# Reading an antibody interface with a DUF1652 domain-containing protein

The target was a DUF1652 domain-containing protein: MNAPLRVNEALLIADHAFEPFQCVAWDAPNGTGELSLAVIDRTSTRIGAKQVSSRIYSDPAQWASLIEEVRAELCEKGYDLQPWSMPK

The starting binder was an antibody Fv: VH: QVQLVQSGAEVKKPGASVKVSCKASGYTFIKDSIHWVRQAPGQGLEWMGYIYPNRGDTKYHQNFKDRVTMTRDTSISTAYMELSRLRSDDTAVYYCARKDYKSASFAAFAYWGQGTTVTVSS VL: DIVMSQSPSSLSASVGDRVTITCKSSQSLLDTELNINWLAWYQQKPGKSPKLLIYWASSRASGVPDRFSGSGSGTDFTLTISSLQPEDFATYYCQQSYTGLTFGQGTKLEIK

The two are predicted to dock like this:
Amino acid sequence: MNAPLRVNEALLIADHAFEPFQCVAWDAPNGTGELSLAVIDRTSTRIGAKQVSSRIYSDPAQWASLIEEVRAELCEKGYDLQPWSMPK
Amino acid sequence: QVQLVQSGAEVKKPGASVKVSCKASGYTFIKDSIHWVRQAPGQGLEWMGYIYPNRGDTKYHQNFKDRVTMTRDTSISTAYMELSRLRSDDTAVYYCARKDYKSASFAAFAYWGQGTTVTVSS
Amino acid sequence: DIVMSQSPSSLSASVGDRVTITCKSSQSLLDTELNINWLAWYQQKPGKSPKLLIYWASSRASGVPDRFSGSGSGTDFTLTISSLQPEDFATYYCQQSYTGLTFGQGTKLEIK
């Protein structure tokens, strides 16, 4: 079993996962511990988004799976992403 | 603290080119895009384009696409905007600006250079 | 491009007045996935760079006084200054970042 990710570790992983685009995250408005994620291009156009629970972003396998899902959605839309794999 | 410091004022003749510099400090230069925005005298703000310093990727607004070139030198943390075939209506203050993608204000330009006045006159 | 239209183009007001400036976009700026509006407001004084006031339509940037507030959603947005101070005489711009980047034409606020 891999150790759970802390929120700052999960965000660091996501920070690199969507190059050349940028991933940003913030607490969901309701204060539940969920995160809002947005992938944006350099003109600040939002090209992808997810709401994510702590059960997902704290689990390395589930976090990797969600990140790959968002990457696949972006590739379907025609965005070229740099190769990425889950650290460790 | 983030600072964007621009080159000094320029006076040019029609048909010439101008290259404005924007030196960044207080953050990791290659991580965030530098945008260029101009403002003609008594007029509003007009977005021109951006450069992403890490890869040198650029996007230009259609109005400038055939005359603007944006570049960078990562060794000195400096972005450049060059506008060619100048016309009198290119007289403006040219700003560099940066978003803060590590904070909640990432959707907006939190950091601006001091501006560079370019005057195009015969 | 998304067109941003500000109203009024200019206005005169006295210290202590409540001032309202509007901004209309040609397309909705509401991100239904994130429930935010991609709309910002800037203040610009003569000879100075713009200063960010409001992002996401209603969130104040760091160091911005409480008298500045933003409201609205979709296509209609408002900047309100609840009690005008001498330092608030400036030009105000809205800016969208939903698709590309465009600014409104500005609203010049002058002392009466």
């Amino acid at each position: 079993m891999n150790a759970p990710l802390r929120v700052n570790e999960a965000l660091l992983i996501a920070d690199h996962a969507f190059e050349p685009f940028q991933c940003v995250a913030w607490d969901a408005p309701n204060g539940t511990g969920e995160l809002s994620l947005a992938v944006i291009d350099r003109t600040s156009t939002r090209i992808g988004a997810k709401q994510v629970s702590s059960r997902i972003y704290s689990d390395p396998a589930q976090w990797a799976s969600l990140i790959e899902e968002v990457r696949a959605e972006l590739c379907e839309k025609g965005y070229d992403l740099q190769p990425w794999s889950m650290p460790k | 603290q983030v600072q964007l410091v621009q080159s000094g004022a320029e006076v040019k003749k029609p048909g010439a080119s101008v290259k404005v510099s924007c030196k960044a400090s207080g953050y990791t230069f290659i991580k965030d895009s530098i945008h260029w925005v101009r403002q003609a005298p008594g007029q509003g703000l007009e977005w021109m384009g951006y450069i992403y310093p890490n890869r040198g990727d650029t996007k230009y607004h259609q109005n400038f696409k055939d005359r603007v070139t944006m570049t960078r030198d990562t060794s000195i943390s400096t972005a450049y905007m060059e506008l060619s075939r100048l016309r009198s209506d290119d007289t403006a203050v040219y700003y560099c600006a940066r978003k803060d993608y590590k904070s909640a204000s990432f959707a907006a330009f939190a950091y601006w250079g001091q501006g560079t006045t370019v005057t195009v006159s015969s | 491009d998304i067109v941003m239209s500000q109203s009024p183009s200019s206005l005169s007001a006295s210290v202590g007045d409540r001032v309202t400036i509007t901004c209309k976009s040609s397309q909705s700026l509401l991100d239904t996935e994130l429930n935010i509006n991609w709309l910002a407001w800037y203040q610009q004084k003569p000879g100075k760079s713009p200063k960010l006031l409001i992002y996401w339509a209603s969130s104040r940037a760091s160091g911005v006084p409480d008298r500045f507030s933003g409201s609205g959603s979709g296509t209609d947005f408002t900047l309100t200054i609840s009690s005008l101070q001498p330092e608030d005489f400036a030009t105000y711009y809205c800016q969208q970042s939903y698709t590309g980047l465009t600014f409104g034409q500005g609203t010049k606020l002058e002392i009466k």

The site combined a strand surface, including Gln22, Val24, Trp26, Ile40 and Ala49, with a polar loop running from Arg42 to Arg46. Binder residues are marked HC (heavy chain) or LC (light chain) and numbered sequentially along each chain; unmarked residues belong to the target. All structures and effects on binding described here were computed, not measured in a laboratory. Each variant was built on the best design so far, the incumbent, and compared with it.

## The CDR3 loops at the center

The first variant combined HC Tyr101→Thr with LC Ser97→His. The tyrosine had rested against Gln22 and Ile40, while the serine grazed Ser44 and Thr45. This binder was predicted to roughly match the starting design, which remained the incumbent. The threonine made only glancing contacts and the histidine no steady ones, but the binder shifted position, so the tie said little about either residue alone.

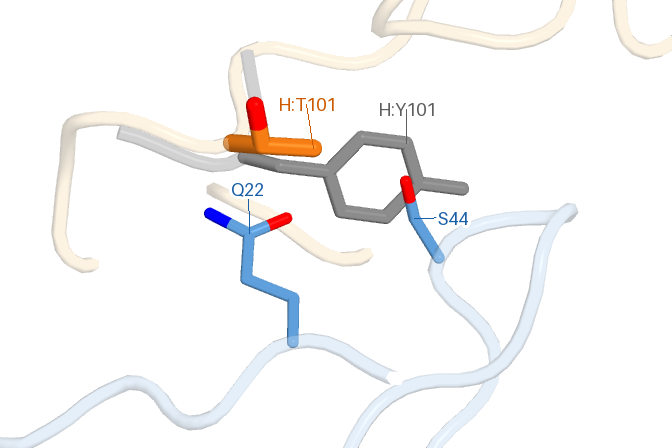
HC Tyr101→Thr near Gln22 and Ser44, with the old binder laid onto the new pose, the old side chain gray, the new one orange and target residues blue. Each close-up shows one of several predicted models, with close polar atoms joined by dashes; the text goes by what most predictions agree on, which may be fewer bonds.

Next came HC Ala107→Ser and LC Ser97→Thr. The alanine had no stable contact, and the serine lay at the edge of Ser44 and Thr45. The predicted effect on binding was favorable, and both replacements were kept. Each new residue only brushed Ser44, while HC Lys99 gained a hydrogen bond to the Thr43 backbone and LC Leu34 reached Arg46. The benefit may therefore have been indirect.

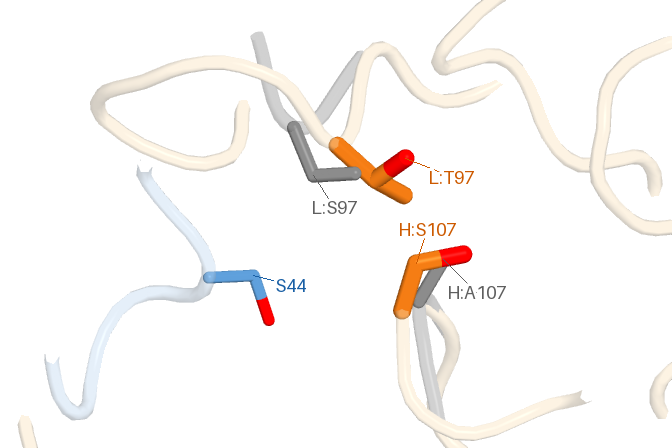
LC Ser97→Thr and HC Ala107→Ser beside Ser44.

HC Tyr101→Phe and HC Phe106→Arg altered two rings, the first lying against Gln22 and the second against Val24, Trp26 and Ile40. Together they strongly disfavored modelled binding and were dropped. No reliable pose emerged. Placing a charge on a hydrophobic patch was a plausible cause, though the loss of the tyrosine hydroxyl was not tested separately.

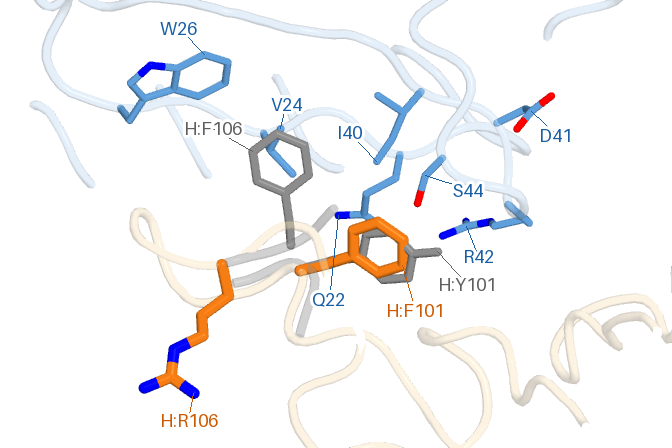
HC Phe106→Arg and HC Tyr101→Phe, laid onto the earlier pose near Gln22, Val24, Trp26 and Ile40.

## Around Trp26 and the polar loop

LC Glu33→Trp replaced a salt-bridge partner of Arg46, while LC Ile36→Phe enlarged a residue that skimmed Trp26. The variant was predicted to underperform the incumbent. The tryptophan lay against Arg46 and Ala49, and the phenylalanine against Trp26, but the salt bridge was gone, as was the hydrogen bond from HC Lys99 to Thr43. The added packing apparently did not repay those losses.

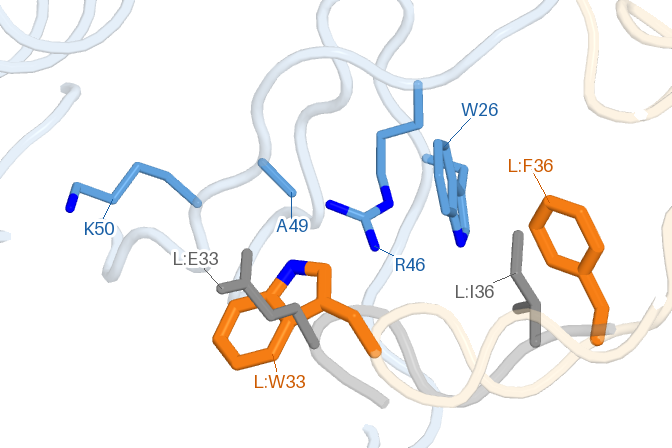
LC Glu33→Trp and LC Ile36→Phe with Trp26, Arg46 and Ala49.

HC Lys99→Leu was paired with HC Phe106→Tyr. The lysine had hydrogen-bonded to Ser44 and the Thr43 backbone, and the phenylalanine had covered Val24, Trp26 and Ile40. The computed effect was unfavorable. Leucine could not supply those bonds, and tyrosine traded the hydrophobic packing for a backbone hydrogen bond to Gln22. Either loss could have been responsible.

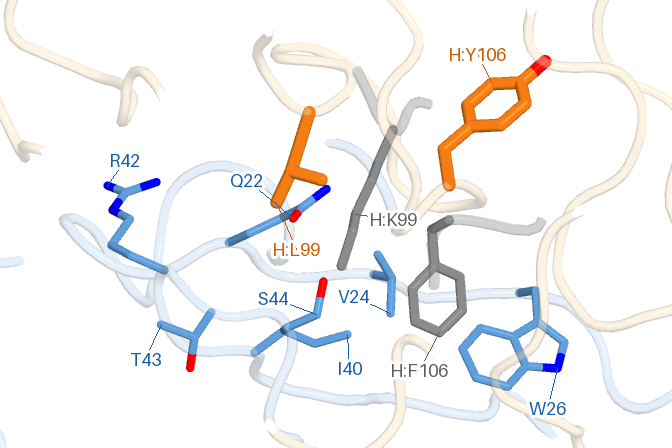
HC Phe106→Tyr and HC Lys99→Leu among Val24, Trp26, Ile40, Thr43 and Ser44.

## The flanks at Arg42 and Arg46

HC Tyr52→Thr and HC Tyr101→Leu removed rings that had leaned on Arg42 and Gln22, respectively. The pair disfavored predicted binding. Both smaller residues kept those partners, so the contacts did not explain the decline.

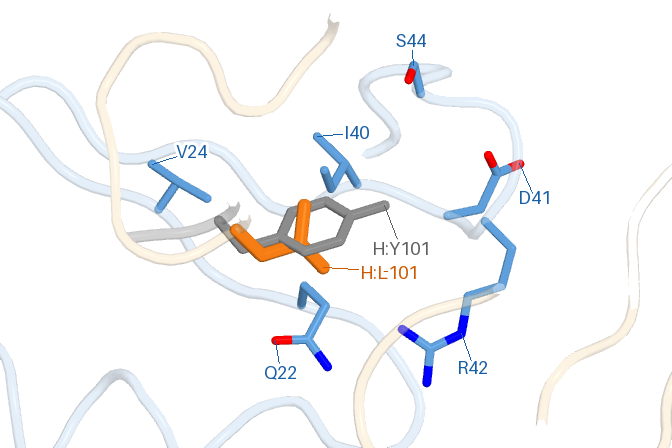
HC Tyr101→Leu near Gln22, Val24 and Ile40.

HC Tyr52→Trp enlarged the ring against Arg42, and LC Asp31→Ala replaced a residue salt-bridged to Arg46. This binder was expected to bind less well than the incumbent. Tryptophan reached Pro20 as well as Arg42, while alanine still touched Arg46 but could not pair with its charge. The missing salt bridge was a likely cost, although the tryptophan could also have contributed.

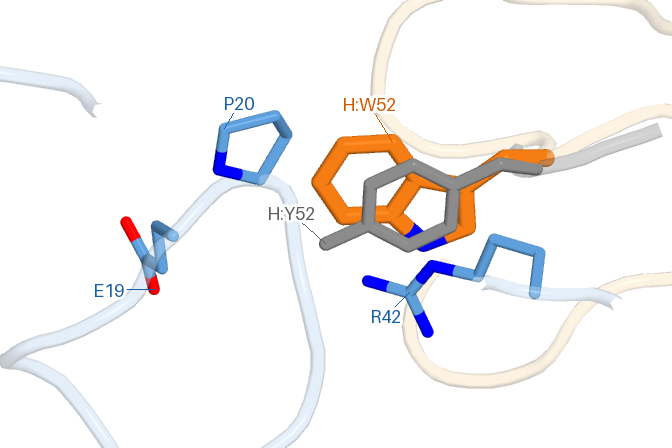
HC Tyr52→Trp beside Glu19, Pro20 and Arg42.

LC Leu34→Phe changed a single CDR-L1 residue that touched Trp26, Arg46 and Ala49. The prediction was favorable, and this variant became the incumbent. The ring kept those partners and extended to Ser36, Leu37, Ala38 and Gln51. Its broad, flat face probably covered the strand surface more fully than leucine had.

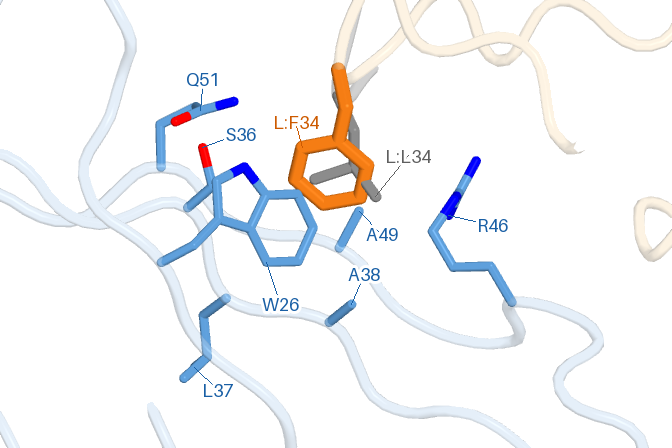
LC Leu34→Phe with Trp26, Ser36, Leu37, Ala38, Arg46, Ala49 and Gln51.

HC Tyr50→Gln replaced a CDR-H2 ring lying against Arg42 and Thr43. It disfavored modelled binding and was discarded. Glutamine only grazed Arg42 and Ser44, and HC His35 lost its hydrogen bond to the Arg42 backbone. New hydrogen bonds elsewhere did not compensate, suggesting that the ring helped seat the target's loop.

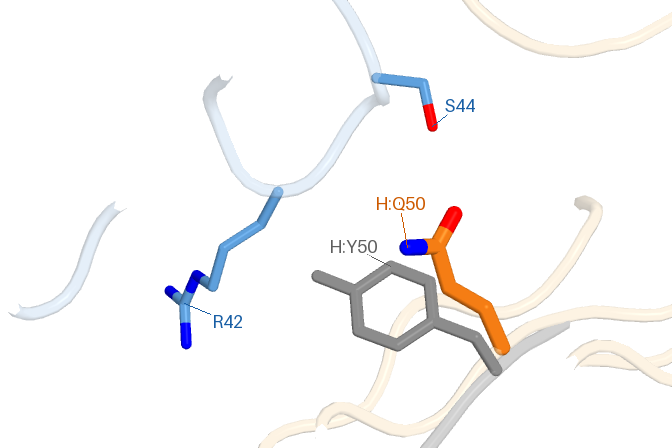
HC Tyr50→Gln near Arg42 and Ser44, with the old binder laid onto the new pose.

## The strand surface and its rim

HC Arg55→Gln came with HC Tyr101→Trp. The arginine had touched Pro20, and the tyrosine Gln22 and Ile40. This binder was predicted to outbind the incumbent, and both replacements were carried forward. Tryptophan added packing against Val24, while glutamine merely brushed Gln82. Contacts with the loop also rearranged, and HC Asp32 formed a salt bridge with Arg42. Wider hydrophobic coverage and less positive charge near Arg42 could each have helped.

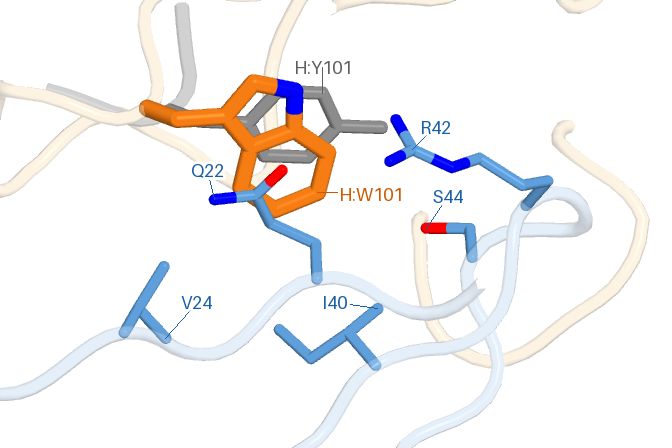
HC Tyr101→Trp with Gln22, Val24, Ile40 and Arg42.

HC Lys31→Trp and HC Trp101→Met followed. The lysine had hydrogen-bonded to His16, and the outgoing tryptophan had covered Gln22, Val24 and Ile40. There was essentially no predicted effect, so the incumbent stayed. Methionine retained Gln22 and Ile40, while HC Trp31 lay against His16 and made a backbone hydrogen bond to Arg42. Methionine may have been adequate, or a gain at one position may have masked a loss at the other.

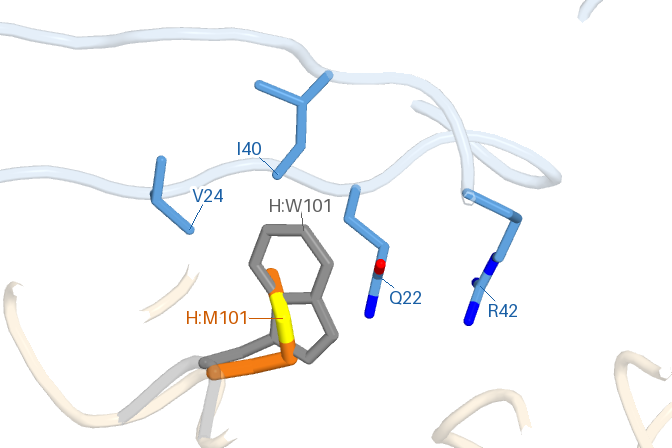
HC Trp101→Met near Gln22, Val24 and Ile40.

LC Phe34→Tyr added a hydroxyl to the ring spanning Trp26, Ser36, Leu37, Ala38, Arg46 and Ala49. It disfavored computed binding. Tyrosine hydrogen-bonded to the backbones of Leu37 and Lys50 but no longer packed against Leu37 or Ala38. The new bonds perhaps failed to offset the poorer fit and the cost of stripping water from the hydroxyl.

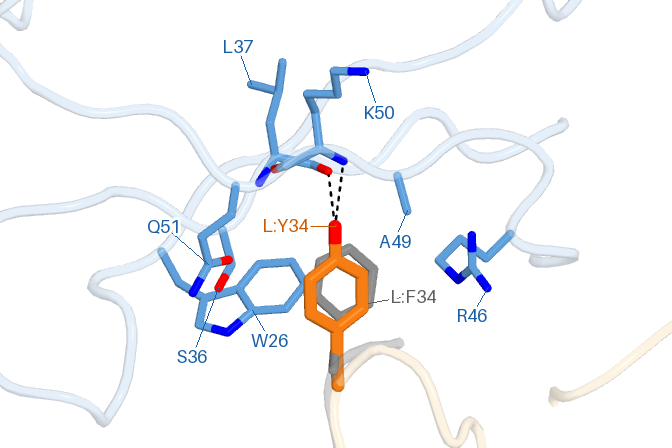
LC Phe34→Tyr among Trp26, Leu37, Arg46, Ala49 and Lys50.

## The polar loop and neighboring strands

HC Tyr52→Arg was combined with LC Asp31→Thr. The tyrosine had hydrogen-bonded to Glu19 and Arg42 and rested on Pro20 and Arg42; the aspartate had paired with Arg46. The variant was predicted to fall far short of the incumbent, and it could not be placed on the target with confidence. Repulsion near Arg42 and the loss of an acidic partner for Arg46 were both plausible causes.

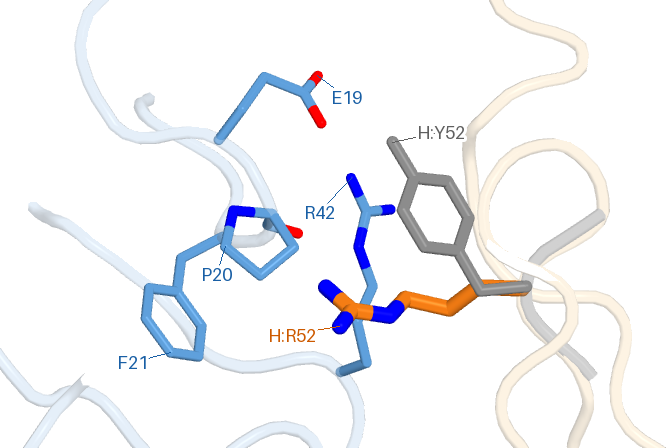
HC Tyr52→Arg, laid onto the earlier pose beside Glu19, Pro20 and Arg42.

HC Lys99→Ile removed an amine that hydrogen-bonded to Ser44. The modelled effect was unfavorable. Isoleucine scarcely reached Ser44, and the light chain's hydrogen bonds to the loop were lost or rearranged. Consistent with the earlier leucine variant, this suggested that the position needed a long hydrogen-bond donor.

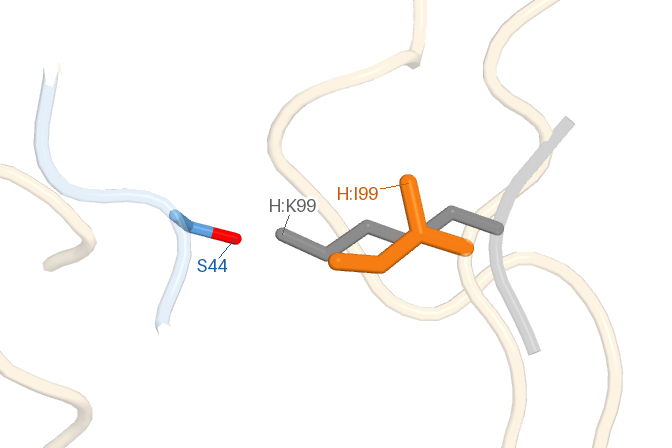
HC Lys99→Ile beside Ser44.

HC Trp101→Ser shrank the residue covering Gln22, Val24 and Ile40. It disfavored predicted binding. Serine only skimmed Gln22 and Val24 and lost Ile40, so bulk probably mattered in this pose. The earlier tie with threonine had involved a different incumbent, a second replacement and a shifted pose.

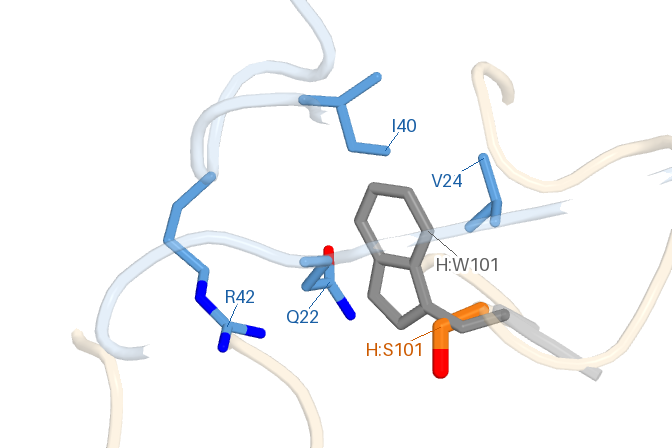
HC Trp101→Ser with Gln22, Val24 and Ile40.

## The whole interface

The best design carried HC Arg55→Gln, HC Tyr101→Trp, HC Ala107→Ser, LC Leu34→Phe and LC Ser97→Thr. It had a confidently modelled interface and was predicted to bind far better than the starting antibody.

Its sequence was: VH: QVQLVQSGAEVKKPGASVKVSCKASGYTFIKDSIHWVRQAPGQGLEWMGYIYPNQGDTKYHQNFKDRVTMTRDTSISTAYMELSRLRSDDTAVYYCARKDWKSASFSAFAYWGQGTTVTVSS VL: DIVMSQSPSSLSASVGDRVTITCKSSQSLLDTEFNINWLAWYQQKPGKSPKLLIYWASSRASGVPDRFSGSGSGTDFTLTISSLQPEDFATYYCQQTYTGLTFGQGTKLEIK

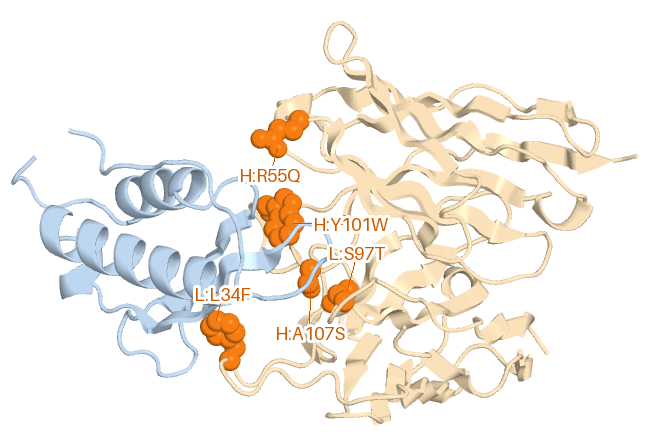
The final complex, with the target pale blue, the binder pale orange and side chains that differ from the start as orange spheres.

On the strands, the predictions favored broad, mostly nonpolar side chains. The clearest case was phenylalanine at LC 34, which surpassed both leucine and tyrosine in single replacements. HC Trp101 and HC Phe106 covered the patch around Val24 and Ile40, although methionine at HC 101 was tolerated alongside another change.

Along the loop, they favored HC Tyr50 and HC Tyr52 against Arg42, HC Lys99 bonding to Ser44, and acidic LC Asp31 and LC Glu33 near Arg46. The evidence for HC 52, HC 106, LC 31 and LC 33 came only from paired replacements and was less certain.

The predictions argued against aliphatic residues at HC 99, glutamine at HC 50, serine at HC 101 and a hydroxyl on the LC 34 ring. The largest predicted losses came from pairs that placed arginine against the hydrophobic patch or beside Arg42.